# Nanobody variants against ribonuclease VapC

The target is VapC, a bacterial ribonuclease, and the binder is a nanobody. Every structure and outcome here is a computed prediction rather than a measurement.

Target sequence: MIVLDTNVISEIFRPAPEPRVVDWLASLTGDVAITSVTLAELLAGVRRLADGRRRDELNTRIDAALEPYRGGRAVLPFDDLAADRYADVLVSRENAGVPISTGVAQIAAICLSLGATCATRNVKDFVHTGVDLVDPWKINE

Starting nanobody: QLQLVESGGGLVQAGGSMRLSCAASRNVAPFSMGWHRQAPGKQRELVAKIIFTLEIYADSVKGRFTISRDNTKNTVYLQMNSLKVEDTAVYYCAALVVGSSREYWGQGTQVTVSS

The site on VapC combines helical residues, including Ile12, Val22, Ala26 and Tyr69, with strand residue Leu4 and the loop from Leu28 to Val32. Numbering is sequential along each chain and follows no antibody scheme. Each variant is built on and compared with the running best, initially the starting nanobody.

## The CDR1 and CDR3 loops

Q: Binder Phe31 rests against target Leu4, Leu28 and Val32, and its backbone hydrogen-bonds to Tyr69. Would p.Phe31Tyr be an upgrade for binding?

A: No, a large predicted downgrade. The variant has no reliable pose, but the added hydroxyl plausibly suits this greasy patch poorly.

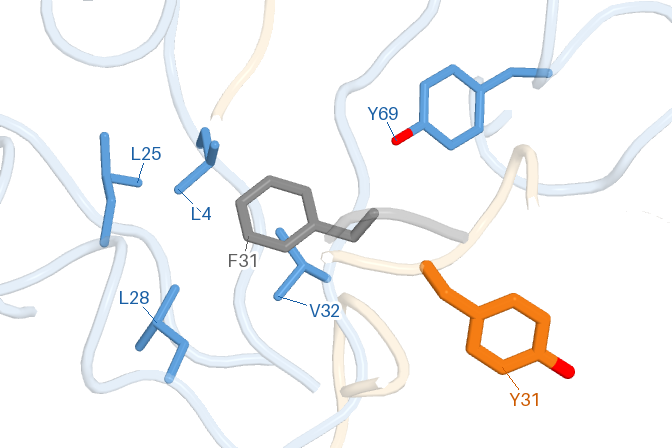
The p.Phe31Tyr variant is laid onto the earlier pose, with the old side chain gray, the new one orange, and target Leu4, Leu28, Val32 and Tyr69 blue. Here and below, any dashes link polar atoms that lie close in one sampled model; the discussion ignores those that don't recur across predictions.

Q: Binder Leu96 lies along target Leu28, Thr29 and Gly30, while binder Val98 meets target Tyr69, Arg73 and Ala74. Is p.Leu96Lys with p.Val98Leu positive, negative or null for affinity?

A: Strongly negative, by prediction. No trustworthy pose emerges. Burying lysine's charge could be costly, though neither mutation can be blamed separately.

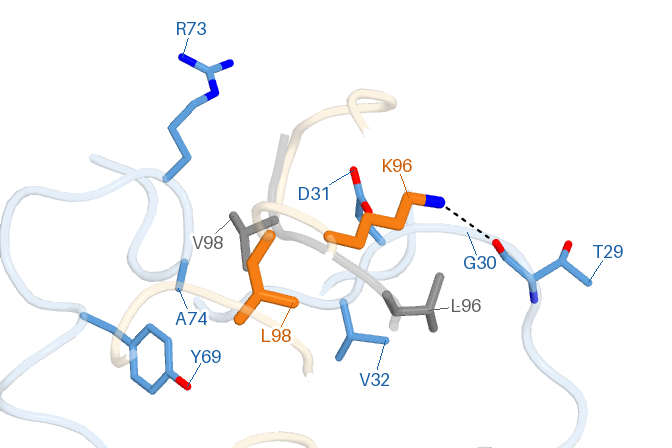
The mutations p.Leu96Lys and p.Val98Leu appear with target Thr29, Gly30, Tyr69 and Ala74.

Q: Binder Val97 only grazes target Asp31. Does p.Val97Leu help or harm binding?

A: It is predicted to harm. The pose becomes uncertain, so contacts cannot explain why.

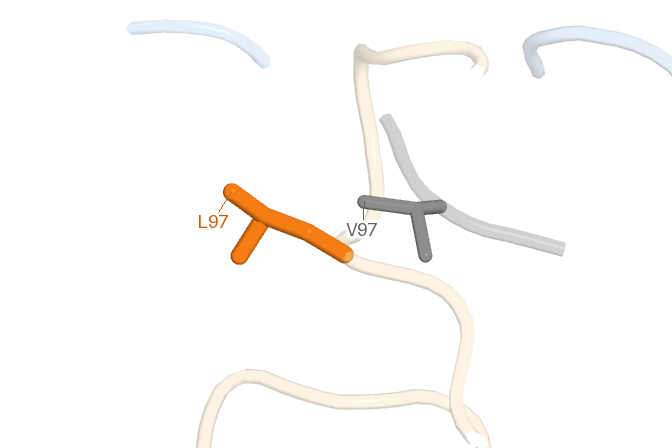
The mutation p.Val97Leu is shown with no target residue close enough to draw.

Q: Binder Val98 sits against target Tyr69, Arg73 and Ala74. What is expected of p.Val98Asp relative to the running best?

A: Binding is expected to be impaired, and no dependable pose results. Despite the nearby arginine, stripping water from a carboxylate may cost too much here.

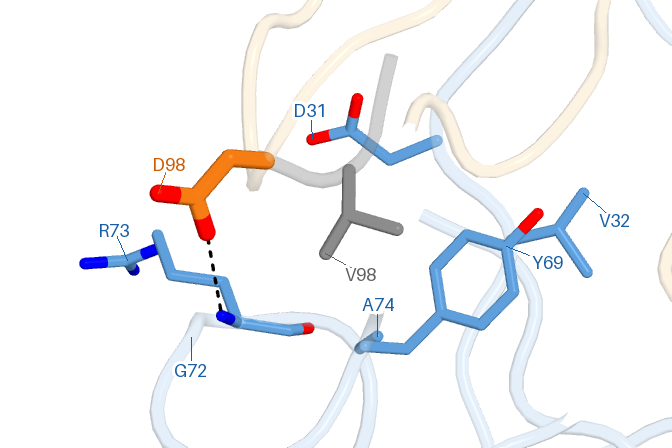
The mutation p.Val98Asp appears with target Asp31, Tyr69, Arg73 and Ala74.

## Around target Tyr69 and Asp31

Q: Binder Phe52 contacts target Ile9, Ile12, Ala65 and Tyr69, and binder Ser100 shares a backbone-to-backbone hydrogen bond with target Asp31. Would p.Phe52Leu with p.Ser100Glu be an upgrade?

A: Yes, a predicted upgrade, and both enter the running best. Leu52 retains target Ile9, Ile12 and Tyr69, while Glu100 only brushes target Gly30 and Asp31. Binder Phe31 loses its hydrogen bond to target Tyr69. Leucine may fit between the helices more easily, but this pair does not separate the two effects.

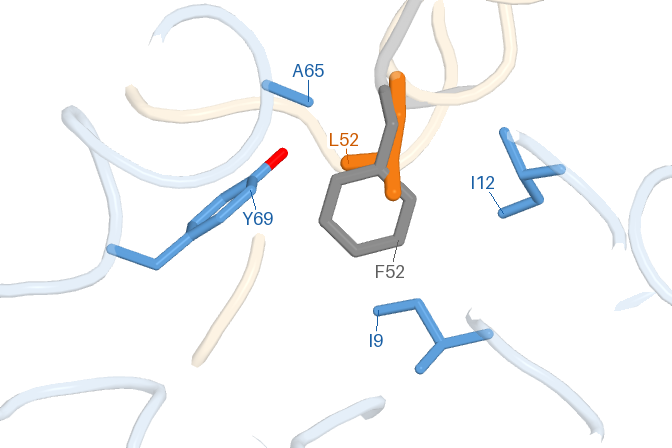
The mutation p.Phe52Leu appears with target Ile9, Ile12, Ala65 and Tyr69.

Q: Binder Pro30 now just skims target Tyr69. Is p.Pro30Ser positive, negative or null for affinity?

A: Positive, as modelled, and it is carried forward. Ser30 lightly touches target Pro68, while binder Glu103 loses its packing and backbone hydrogen bond with target Thr29. These contacts do not explain the gain; removing proline's rigidity might let CDR1 settle better.

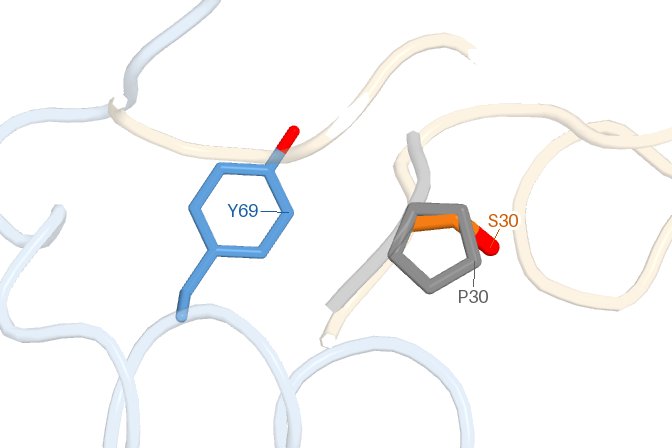
The mutation p.Pro30Ser is shown beside target Tyr69.

Q: Binder Leu52 currently nestles against target Ile9, Ile12, Ala65 and Tyr69. Does the reversal p.Leu52Phe help or harm?

A: It greatly harms predicted binding. Phenylalanine reaches the same residues, but binder Lys49 and Leu54 lose their packing against target Ala26 and Pro17, respectively. The bulkier ring may displace the rest of CDR2, which suggests that leucine contributes to the earlier pair's gain.

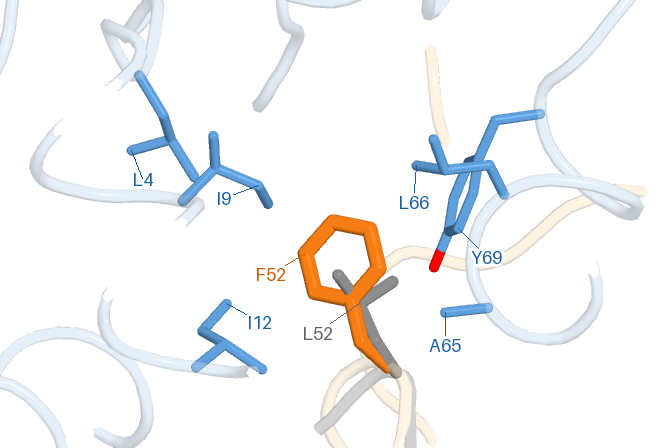
The mutation p.Leu52Phe appears among target Ile9, Ile12, Ala65 and Tyr69.

## CDR3 beside the target loop

Q: Binder Glu103 makes glancing contact with target Leu28 and Thr29. How should p.Glu103Asp compare with the running best?

A: Computed binding is impaired. Asp103 packs against target Thr29 and hydrogen-bonds to the Gly30 backbone. Binder Thr53 gains a hydrogen bond to target Arg61, and binder Leu96 reaches target Val32. The added contacts leave the decline unexplained.

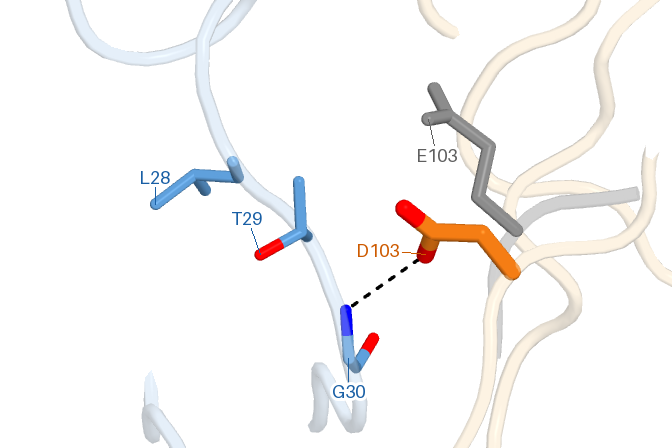
The mutation p.Glu103Asp appears with target Leu28, Thr29 and Gly30.

Q: Binder Ser101 scarcely meets target Asp31. Would swapping in p.Ser101Ile be an upgrade?

A: No, a predicted downgrade. Ile101 only skirts target Thr29, Gly30 and Asp31, although binder Thr53 and Glu103 gain hydrogen bonds to target Arg61 and Thr29, respectively. A larger side chain may be awkward beside this polar loop.

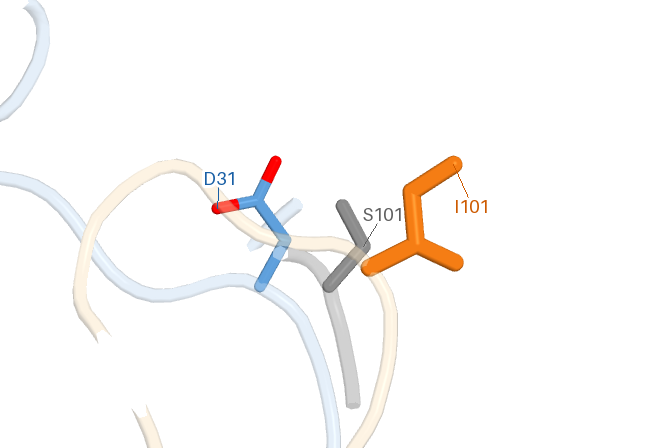
The mutation p.Ser101Ile is shown beside target Asp31.

## CDR2 along the target's Val22 helix

Q: Binder Ile56 leans on target Val22. Is p.Ile56Met positive, negative or null for affinity?

A: Strongly positive in the prediction, and it joins the running best. Met56 spans target Val22 and Ala26, perhaps because its longer, unbranched chain can follow the helix. The gain comes despite binder Phe31 losing contact with target Leu25, and binder Leu52 with target Ile9 and Tyr69.

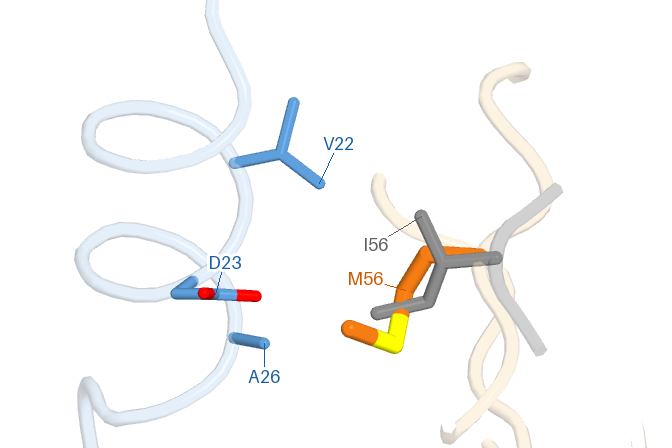
The mutation p.Ile56Met appears with target Val22, Asp23 and Ala26.

## Nonpolar contacts of CDR3 and CDR2

Q: Binder Val98 now rests on target Pro68 and Tyr69. Does p.Val98Tyr help or harm?

A: It severely harms modelled binding. Tyr98 contacts target Val32, Ala33, Tyr69 and Ala74 but leaves Pro68. Binder Leu52 regains target Ile9, while binder Thr53 loses target Ala64. The large ring may shift how the nanobody sits.

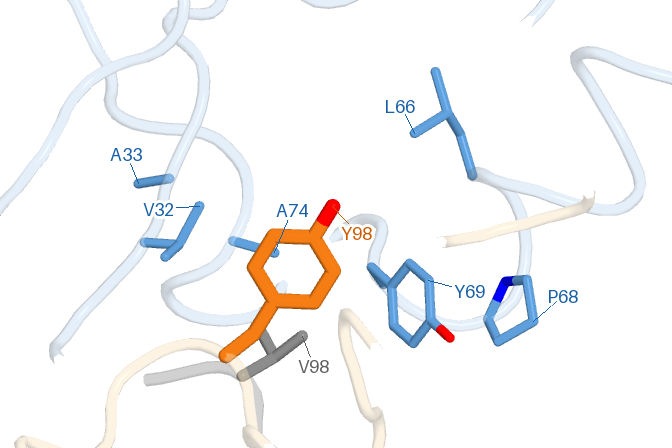
The mutation p.Val98Tyr appears among target Val32, Ala33, Pro68, Tyr69 and Ala74.

Q: Binder Val97 has no consistent target contact, while Val98 touches target Pro68 and Tyr69. What is expected of p.Val97Leu with p.Val98Leu?

A: Binding is expected to be greatly impaired. Leu97 still lacks a steady partner, and Leu98 trades target Pro68 for Val32 and Ala74. Binder Leu52 regains target Ile9, and binder Glu100 forms a backbone hydrogen bond with target Asp31. Extra bulk may distort CDR3, though either mutation could be responsible.

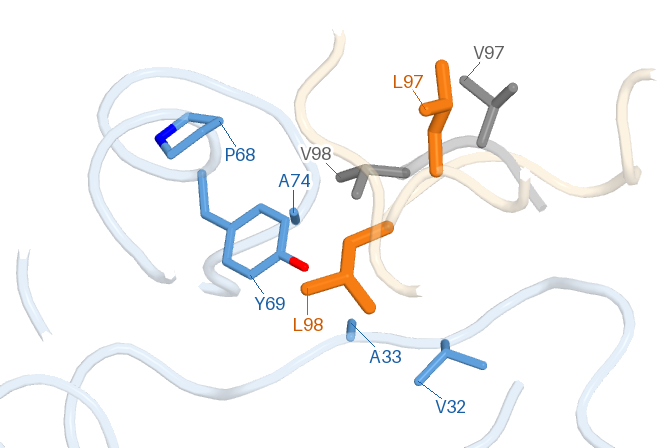
The mutations p.Val97Leu and p.Val98Leu appear with target Val32, Pro68, Tyr69 and Ala74.

Q: Binder Leu54 tucks against target Ile12, Pro17 and Val22. Would p.Leu54His be an upgrade?

A: No, a large predicted downgrade. His54 keeps the same neighbors, and binder Phe31 and Leu52 regain target Leu25 and Ile9, respectively. A polar ring probably matches this hydrophobic patch less well than leucine does.

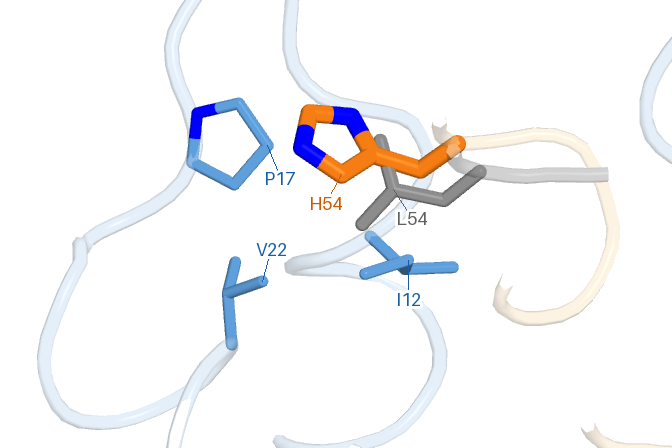
The mutation p.Leu54His appears with target Ile12, Pro17 and Val22.

## The polar edge of CDR3

Q: Binder Ser101 lightly brushes target Thr29, Gly30 and Asp31. Is p.Ser101Lys positive, negative or null for affinity?

A: Strongly negative, as computed. Lys101 packs against target Asp31 and hydrogen-bonds to it through its own backbone. Binder Leu52 regains target Ile9 and Tyr69, and binder Val98 reaches target Ala74. Contacts do not account for the drop, but together with the isoleucine result it suggests that a small residue suits this position.

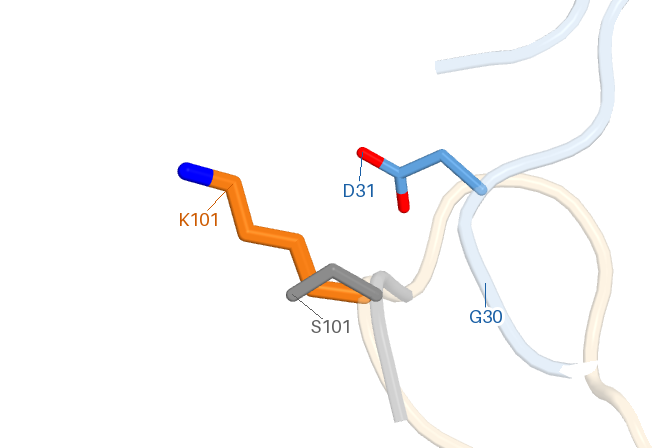
The mutation p.Ser101Lys is shown beside target Gly30 and Asp31.

Q: Binder Arg102 hardly touches target Thr29. Does p.Arg102Tyr help or harm?

A: It is predicted to harm binding. Tyr102 makes the same faint contact, so the cause is unclear, though losing the positive charge might matter.

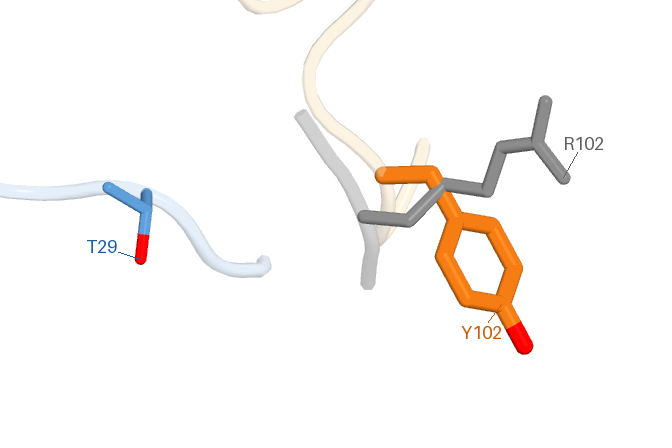
The mutation p.Arg102Tyr is shown beside target Thr29.

## The whole interface

The best design overall carries p.Pro30Ser, p.Phe52Leu, p.Ile56Met and p.Ser100Glu. Its predicted binding ranks far above that of the starting nanobody, and its interface is modelled with confidence.

Final nanobody: QLQLVESGGGLVQAGGSMRLSCAASRNVASFSMGWHRQAPGKQRELVAKIILTLEMYADSVKGRFTISRDNTKNTVYLQMNSLKVEDTAVYYCAALVVGESREYWGQGTQVTVSS

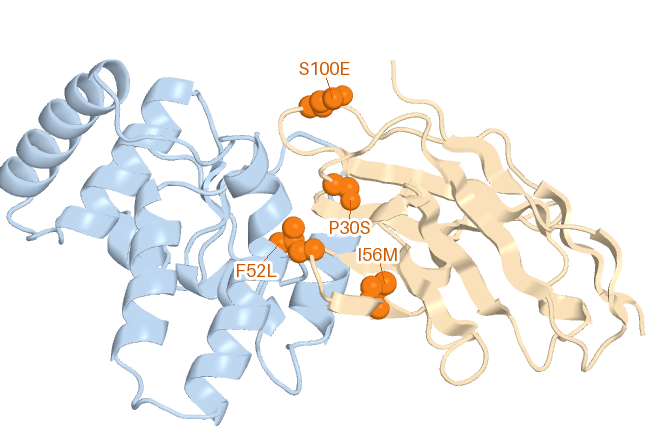
The final complex shows the target in pale blue and the binder in pale orange, with side chains that differ from the start as orange spheres.

Against VapC, the predictions favor a mostly hydrophobic interface with closely matched side-chain sizes. In CDR2, they favor leucine over phenylalanine at 52, facing target Ile12 and Ala65; leucine over histidine at 54, facing target Ile12, Pro17 and Val22; and flexible methionine at 56, across target Val22 and Ala26. Binder Lys49, Ile51 and Thr53 add contacts, although no variant tests them.

Elsewhere, the favored binder keeps Phe31 against target Leu4, Leu28 and Val32, Leu96 along the target loop, and compact Val98 on target Pro68 and Tyr69. At the binder's margins, the predictions prefer serine at 30 and 101 and retain Val97, Arg102 and Glu103; the separate value of Glu100 is unknown.

The predictions disfavor adding polarity or charge at hydrophobic contacts, and enlarging binder positions 52, 97, 98 or 101, even when a substitution brings extra contacts.